# A nanobody against NrdR, substitution by substitution

The target was the transcriptional repressor NrdR from Prochlorococcus.

Target sequence: MQCPTCQNTDSRVLESRSADTGKSVRRRRECLNCSFRFTTYERVETMPISVLKKDGSRELFNKDKLVTGISRACEKTTFSREAIIDFVDSIESQIIQDSNKDIKSSQIGELILKGLRKENEVAYIRYASVYRKFNGVKDFVSTLESLKGSSKNELASIL

Starting nanobody, numbered sequentially along the chain: EVQLVESGGGVVQPGGSLRLSCAASGSIDMVLLSAWYRQAPGKQRELVALIIPDGQIDSADSVKGRFTISRVNAKDTVYLQMNSLRPEDTALYYCYMVVVRRGKIEKYWGQGTLVTVSS

Every structure and binding effect here was inferred by computation, and none was measured.

## CDR1 and CDR2 against the target's helices

The first variant made two substitutions in CDR2, I52L and I57V. The binder's Ile52 had rested against target Val137 and Phe140, while its Ile57 only grazed that valine. The pair underperformed the starting design in silico, so the start remained our reference, meaning the best design so far. No reliable pose emerged. Perhaps isoleucine's branching suited position 52 better than leucine's, though either substitution could have been responsible.

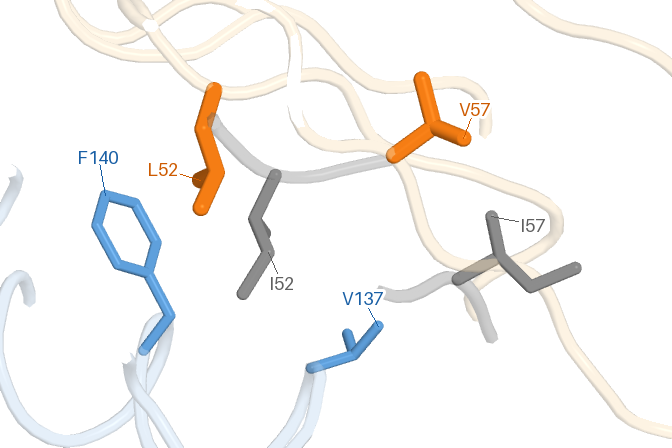
I52L and I57V beside target Val137 and Phe140, with old side chains in gray, new ones in orange and target residues in blue. Dashes in these pictures mark polar contacts in a single prediction; the discussion ignores those that don't recur across predictions.

Next came L33D in CDR1 and D58E in CDR2, where the old side chains had touched target Leu144 and Val137, respectively. This was predicted to weaken binding greatly, and the reference stood. The complex could not be modelled with confidence. My suspicion fell on position 33, since a carboxylate pays heavily for leaving water to sit beside a leucine.

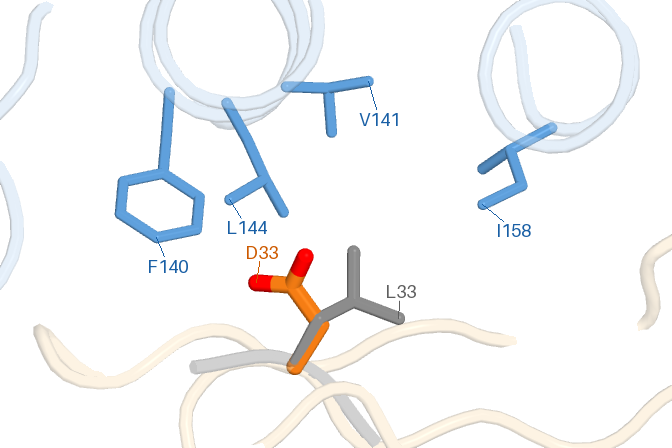
L33D laid onto the reference pose, with target Phe140, Val141, Leu144 and Ile158.

The third variant combined M30I in CDR1 with P53I in CDR2. The methionine had leaned on target Arg126, and the proline on target Ser129 and Phe140. Predicted binding hardly moved, and neither substitution was kept. Binder Ile30 reached target Lys76 as well as Arg126, and framework Tyr37 gained a hydrogen bond to the backbone of target Ile158, but binder Ile53 held only the phenylalanine. Gains and losses may have cancelled.

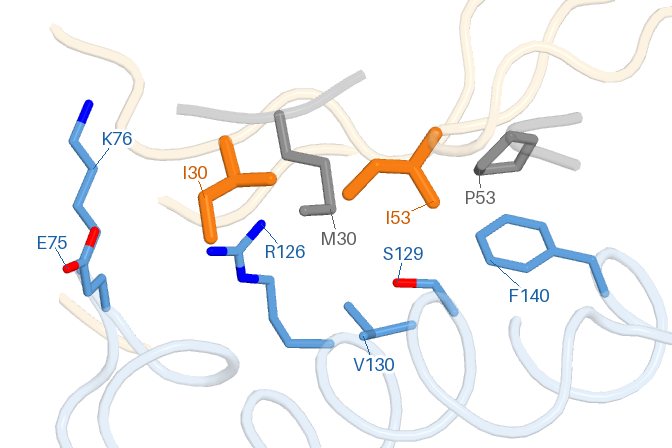
M30I and P53I among target Glu75, Lys76, Arg126, Ser129, Val130 and Phe140.

## CDR3 and its neighboring loops

D29G in CDR1 arrived with V100L in CDR3. The aspartate had formed a salt bridge with target Lys76, and the valine had lain against target Arg126. In silico, this variant ran about level with the reference, which stayed. Binder Gly29 had no lasting partner, while Leu100 touched target Val122 and Arg126. The pose also shifted, trading contacts with target Leu144 and Leu147 for new ones with Ile158 and Leu159, which may have offset the missing salt bridge.

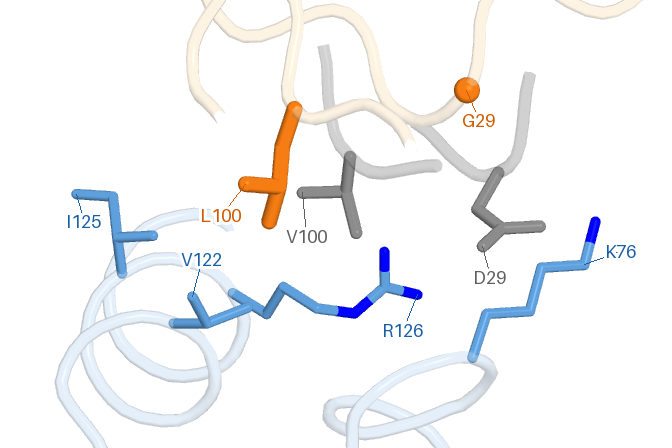
V100L and D29G with target Lys76, Val122, Ile125 and Arg126.

That brought us to Y96W and K107P, at opposite ends of CDR3. The tyrosine had both touched and hydrogen-bonded to target Glu154, and the lysine had contacted target Ser151. This variant outperformed the reference in silico and took its place.

Binder Trp96 now lay against Leu155 and Ile158 in the target's last helix, binder Pro107 met target Ser151 and Glu154, and binder Asp29 gained packing against target Lys76. Covering two hydrophobic side chains with a broad indole ring was plausibly worth more than the hydrogen bond, although the proline may have contributed too.

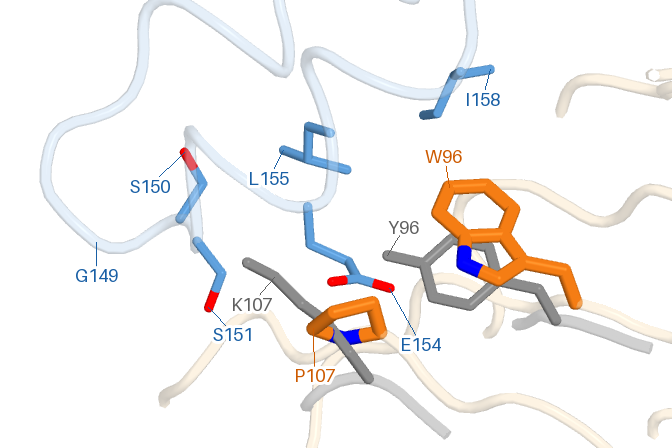
K107P and Y96W with target Gly149, Ser150, Ser151, Glu154, Leu155 and Ile158.

On that background came D29L and P53N. The aspartate had been resting against target Lys76, and the proline against target Ser129 and Phe140. The prediction was for much weaker binding, so both substitutions were dropped. There was no trustworthy pose to inspect, but a polar amide may have been a poor neighbor for the phenylalanine ring.

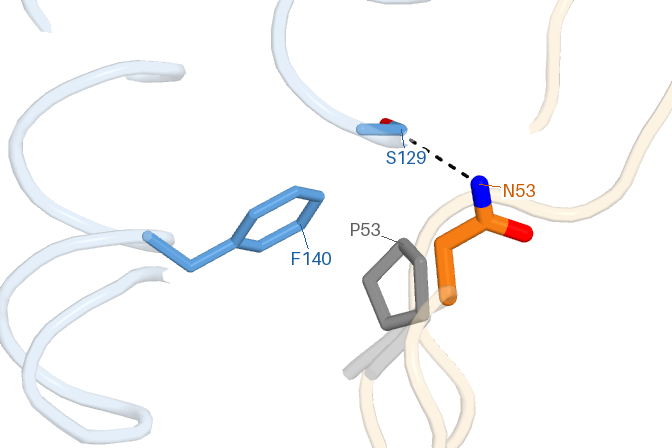
P53N beside target Ser129 and Phe140.

In the middle of CDR3, G103T and K104R replaced two peripheral residues. The glycine had brushed target Lys76 and Val122, and the lysine just that valine. The computed result was essentially a tie, and the reference was retained. Binder Thr103 reached target Thr78, and binder Leu33 picked up target Phe140, apparently to little effect. The new arginine stayed at the margin with the same charge as the lysine, which probably explained some of the indifference.

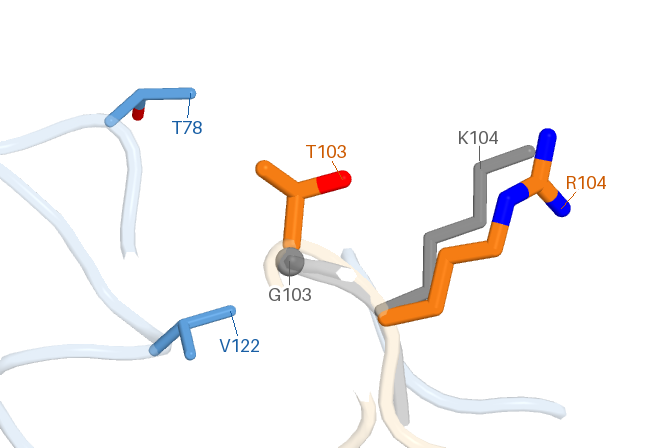
G103T and K104R near target Thr78 and Val122.

## The hydrophobic surface around target Ile125, Phe140 and Leu144

Back in CDR1, L32P and L33R replaced adjacent leucines that had contacted target Ile125 and Leu144, respectively. The variant underperformed by a wide margin in silico and was set aside. Its placement was uncertain, and chemistry offered two explanations: proline could have distorted the loop, and arginine could have brought an unpaired charge onto a hydrophobic surface, much as aspartate may have done at position 33.

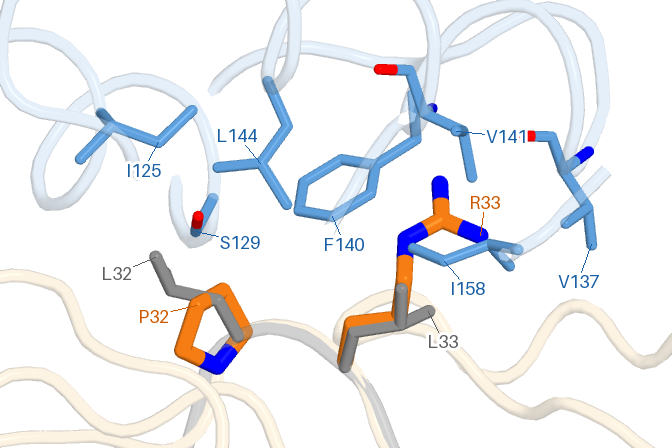
L33R and L32P laid onto the reference pose, with target Ile125, Ser129, Val137, Phe140, Val141 and Leu144.

Another variant paired L32F with D58P, changing the leucine on target Ile125 and the aspartate on target Val137. Binding was predicted to weaken sharply, leaving the reference in place. No dependable binding arrangement was found. The ring may have been too bulky for the leucine's space, or proline may have disrupted the backbone at the end of CDR2.

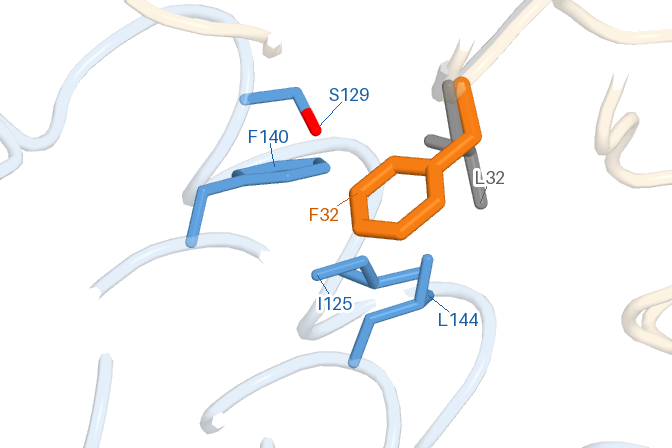
L32F laid onto the reference pose, with target Ile125, Ser129, Phe140 and Leu144.

Then we had I52G in CDR2 and I105P in CDR3. The first isoleucine had covered target Val137 and Phe140, and the second, in this reference, touched target Leu144. The pair fell far short in silico and was discarded. Without a credible pose, I could only infer that losing hydrophobic bulk in two loops, while changing their backbone preferences, cost too much.

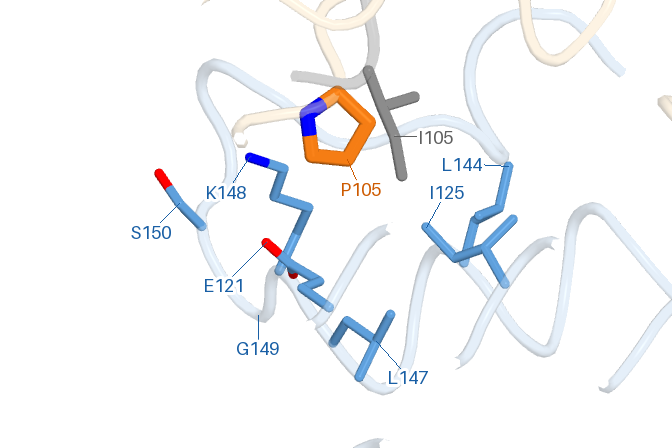
I105P among target Glu121, Ile125, Leu144 and the stretch from Leu147 to Ser150.

## The target's C-terminal stretch and Lys76 loop

D29S came with W96Y, a return to the original tyrosine. The aspartate had leaned on target Lys76, and the tryptophan had spanned target Leu155 and Ile158. Together they were predicted to weaken binding, so the reference held. Binder Ser29 scarcely reached the lysine, and binder Tyr96 kept only the isoleucine. That fitted the idea that the larger ring was useful, though the serine's share of the loss was unknown.

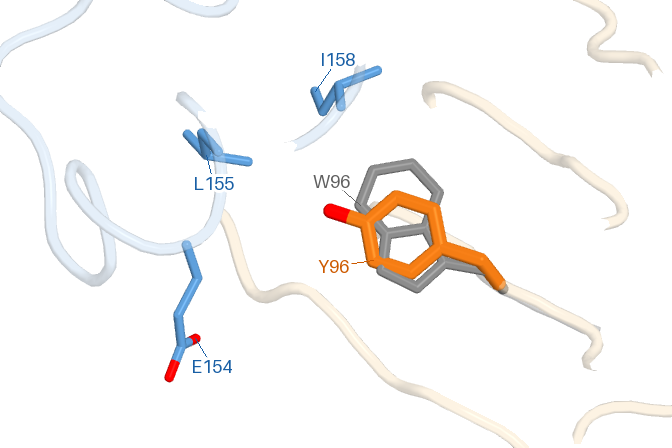
W96Y beside target Glu154, Leu155 and Ile158.

L50W in CDR2 and V98Y in CDR3 introduced two aromatic rings. The leucine had touched target Val137, and the valine target Leu144 and Leu155. This variant heavily underperformed in silico and went no further. It could not be placed reliably on the target, possibly because one or both rings crowded spaces that fitted smaller aliphatic side chains.

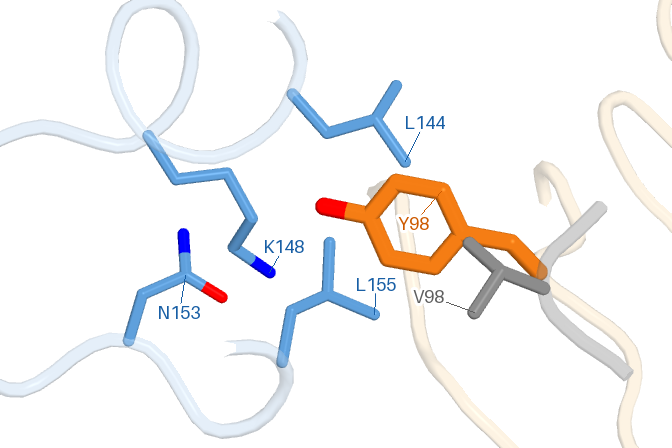
V98Y with target Leu144, Lys148, Asn153 and Leu155.

G103N and P107G both fell in CDR3. The glycine had only skimmed target Lys76 and Val122, while the proline sat against target Ser151 and Glu154. The pair was predicted to strengthen binding, and this became the reference.

Binder Asn103 settled against target Val122, and the backbone of binder Gly107 hydrogen-bonded to target Ser150 and Ser151. Binder Ile105 also gained contact with target Ile125. Glycine has the flexibility and the backbone NH that proline lacks, which may have helped CDR3 fit this target loop, but its effect was not separated from the asparagine's.

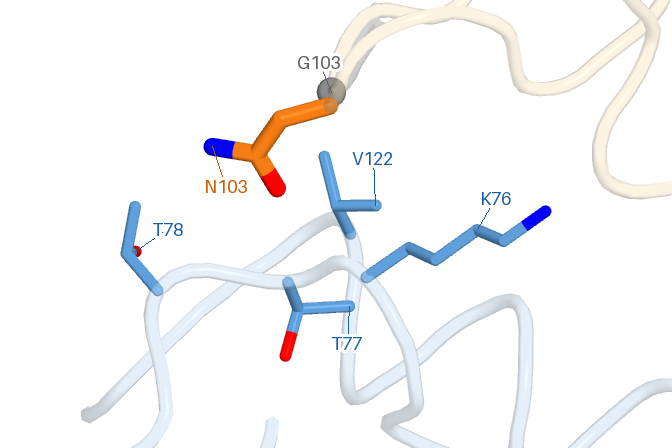
G103N with target Lys76, Thr77, Thr78 and Val122.

## The target's surface from Val122 to Phe140

I52L then reappeared, this time with I105D. Binder Ile52 still lay on target Val137 and Phe140. Binder Ile105 touched target Ile125 and Leu147 and shared a backbone hydrogen bond with target Ser150. Predicted binding weakened drastically, and the reference was unchanged. No convincing pose came out. The earlier variant containing I52L had lost less, which pointed toward the cost of a charge among hydrophobic neighbors at position 105, although the backgrounds differed.

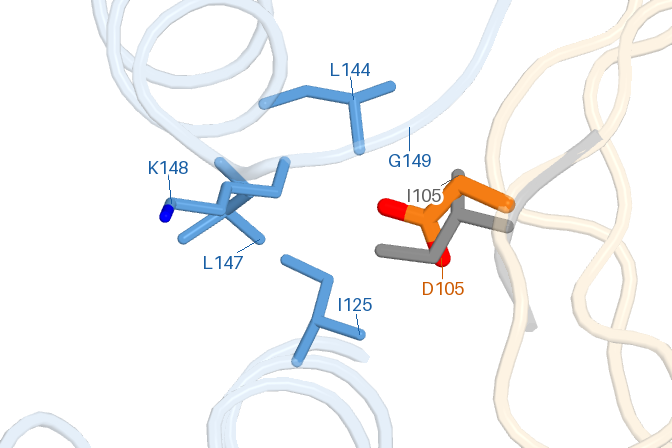
I105D laid onto the reference pose, with target Ile125, Leu144, Leu147, Lys148 and Gly149.

D29V and P53F revisited another two positions. In this reference the aspartate formed a salt bridge with target Lys76, and the proline contacted target Ser129 and Phe140. In silico the variant outperformed the reference, and both substitutions were carried forward.

Binder Phe53 kept the proline's partners and added target Phe134, while binder Val29 nestled against target Lys76 and Arg126. Elsewhere, binder Leu32 reached target Phe140, binder Arg102 made a backbone-to-backbone hydrogen bond with target Thr78, and binder Ile105 exchanged target Leu147 for Val122. An aromatic cluster seemed a reasonable explanation, given that the variant with isoleucine at 53 had tied and the one with asparagine had fared far worse. Each of those had a second substitution, however, and here the valine may have mattered too.

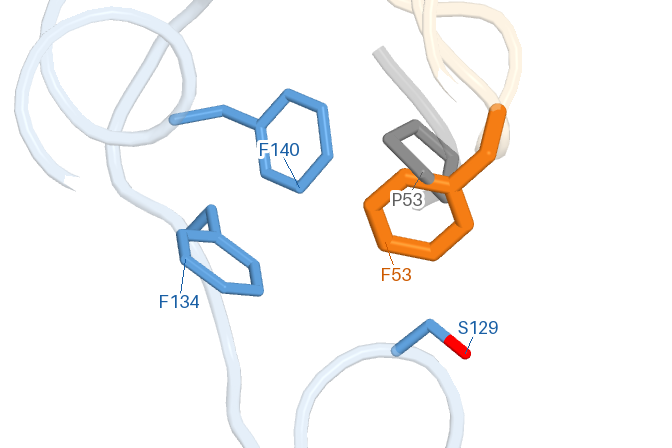
P53F with target Ser129, Phe134 and Phe140.

R101G and I105G put two glycines into CDR3. The arginine had made only glancing contact with target Val122, whereas the isoleucine rested on target Val122 and Ile125. The variant underperformed severely in silico and was not adopted. Binder Gly101 had no stable contact, and binder Gly105 merely brushed target Val122 and Ser150. Binder Val29 also lost target Arg126, and binder Arg102 lost its backbone pairing with target Thr78. Lost packing and a looser loop were the likely causes.

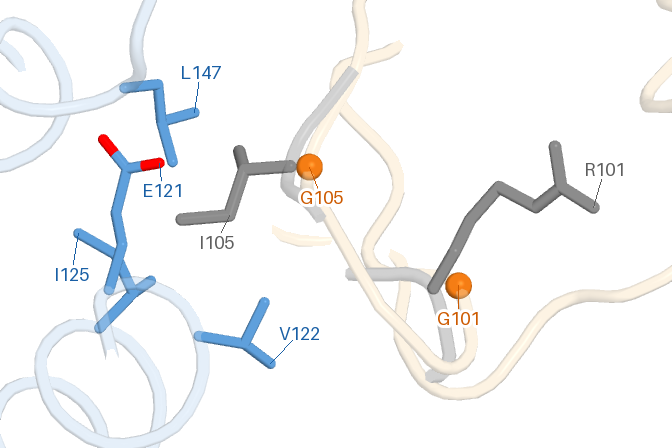
I105G and R101G with target Glu121, Val122, Ile125 and Leu147.

## The interface as a whole

The best design overall carried D29V, P53F, Y96W, G103N and K107G, the last by way of proline. It far outperformed the start in silico, and its interface was predicted with confidence.

Its sequence was: EVQLVESGGGVVQPGGSLRLSCAASGSIVMVLLSAWYRQAPGKQRELVALIIFDGQIDSADSVKGRFTISRVNAKDTVYLQMNSLRPEDTALYYCWMVVVRRNKIEGYWGQGTLVTVSS

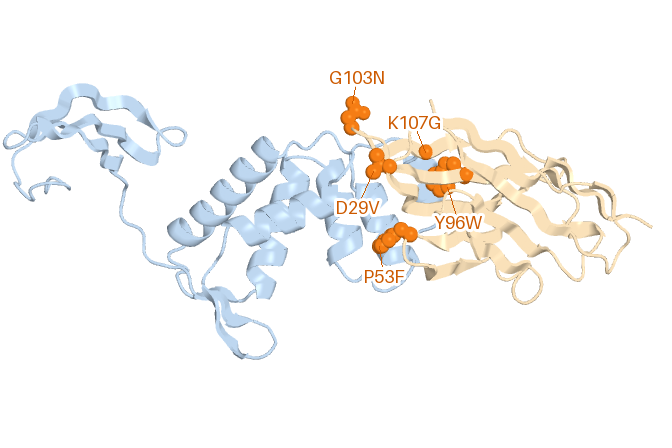
The whole final complex, with the target in pale blue, the binder in pale orange and side chains that differ from the start as orange spheres.

So what did this target want? Above all, the predictions favored well-fitted hydrophobic side chains against its helices. Binder Leu32, Leu50, Ile52 and Ile105 together covered target Val122, Ile125, Val137 and Phe140, while binder Val29, Met30 and Val100 gathered around target Arg126. The favored designs had aromatic rings at two particular binder positions: 53, beside target Phe134 and Phe140, and 96, beside target Leu155.

Around that core, the preferred model used hydrogen bonds, from binder Gln56 to the backbone of target Phe134 and Gly136, from framework Trp109 to target Glu154, and from the backbones of binder Arg102 and Gly107 to target Thr78 and Ser151, respectively. The salt bridge to target Lys76 appeared dispensable.

The predictions went against binders with a charge at 33 or 105, glycine at 52 or 105, proline at 32, 58 or 105, asparagine at 53, or large rings at 32, 50 and 98. Even leucine at 52 appeared only in variants that underperformed. Because substitutions always came in pairs, each warning was tentative, but together they favored keeping the aliphatic core intact and adding aromatic surface where neighboring hydrophobic target residues lay within reach.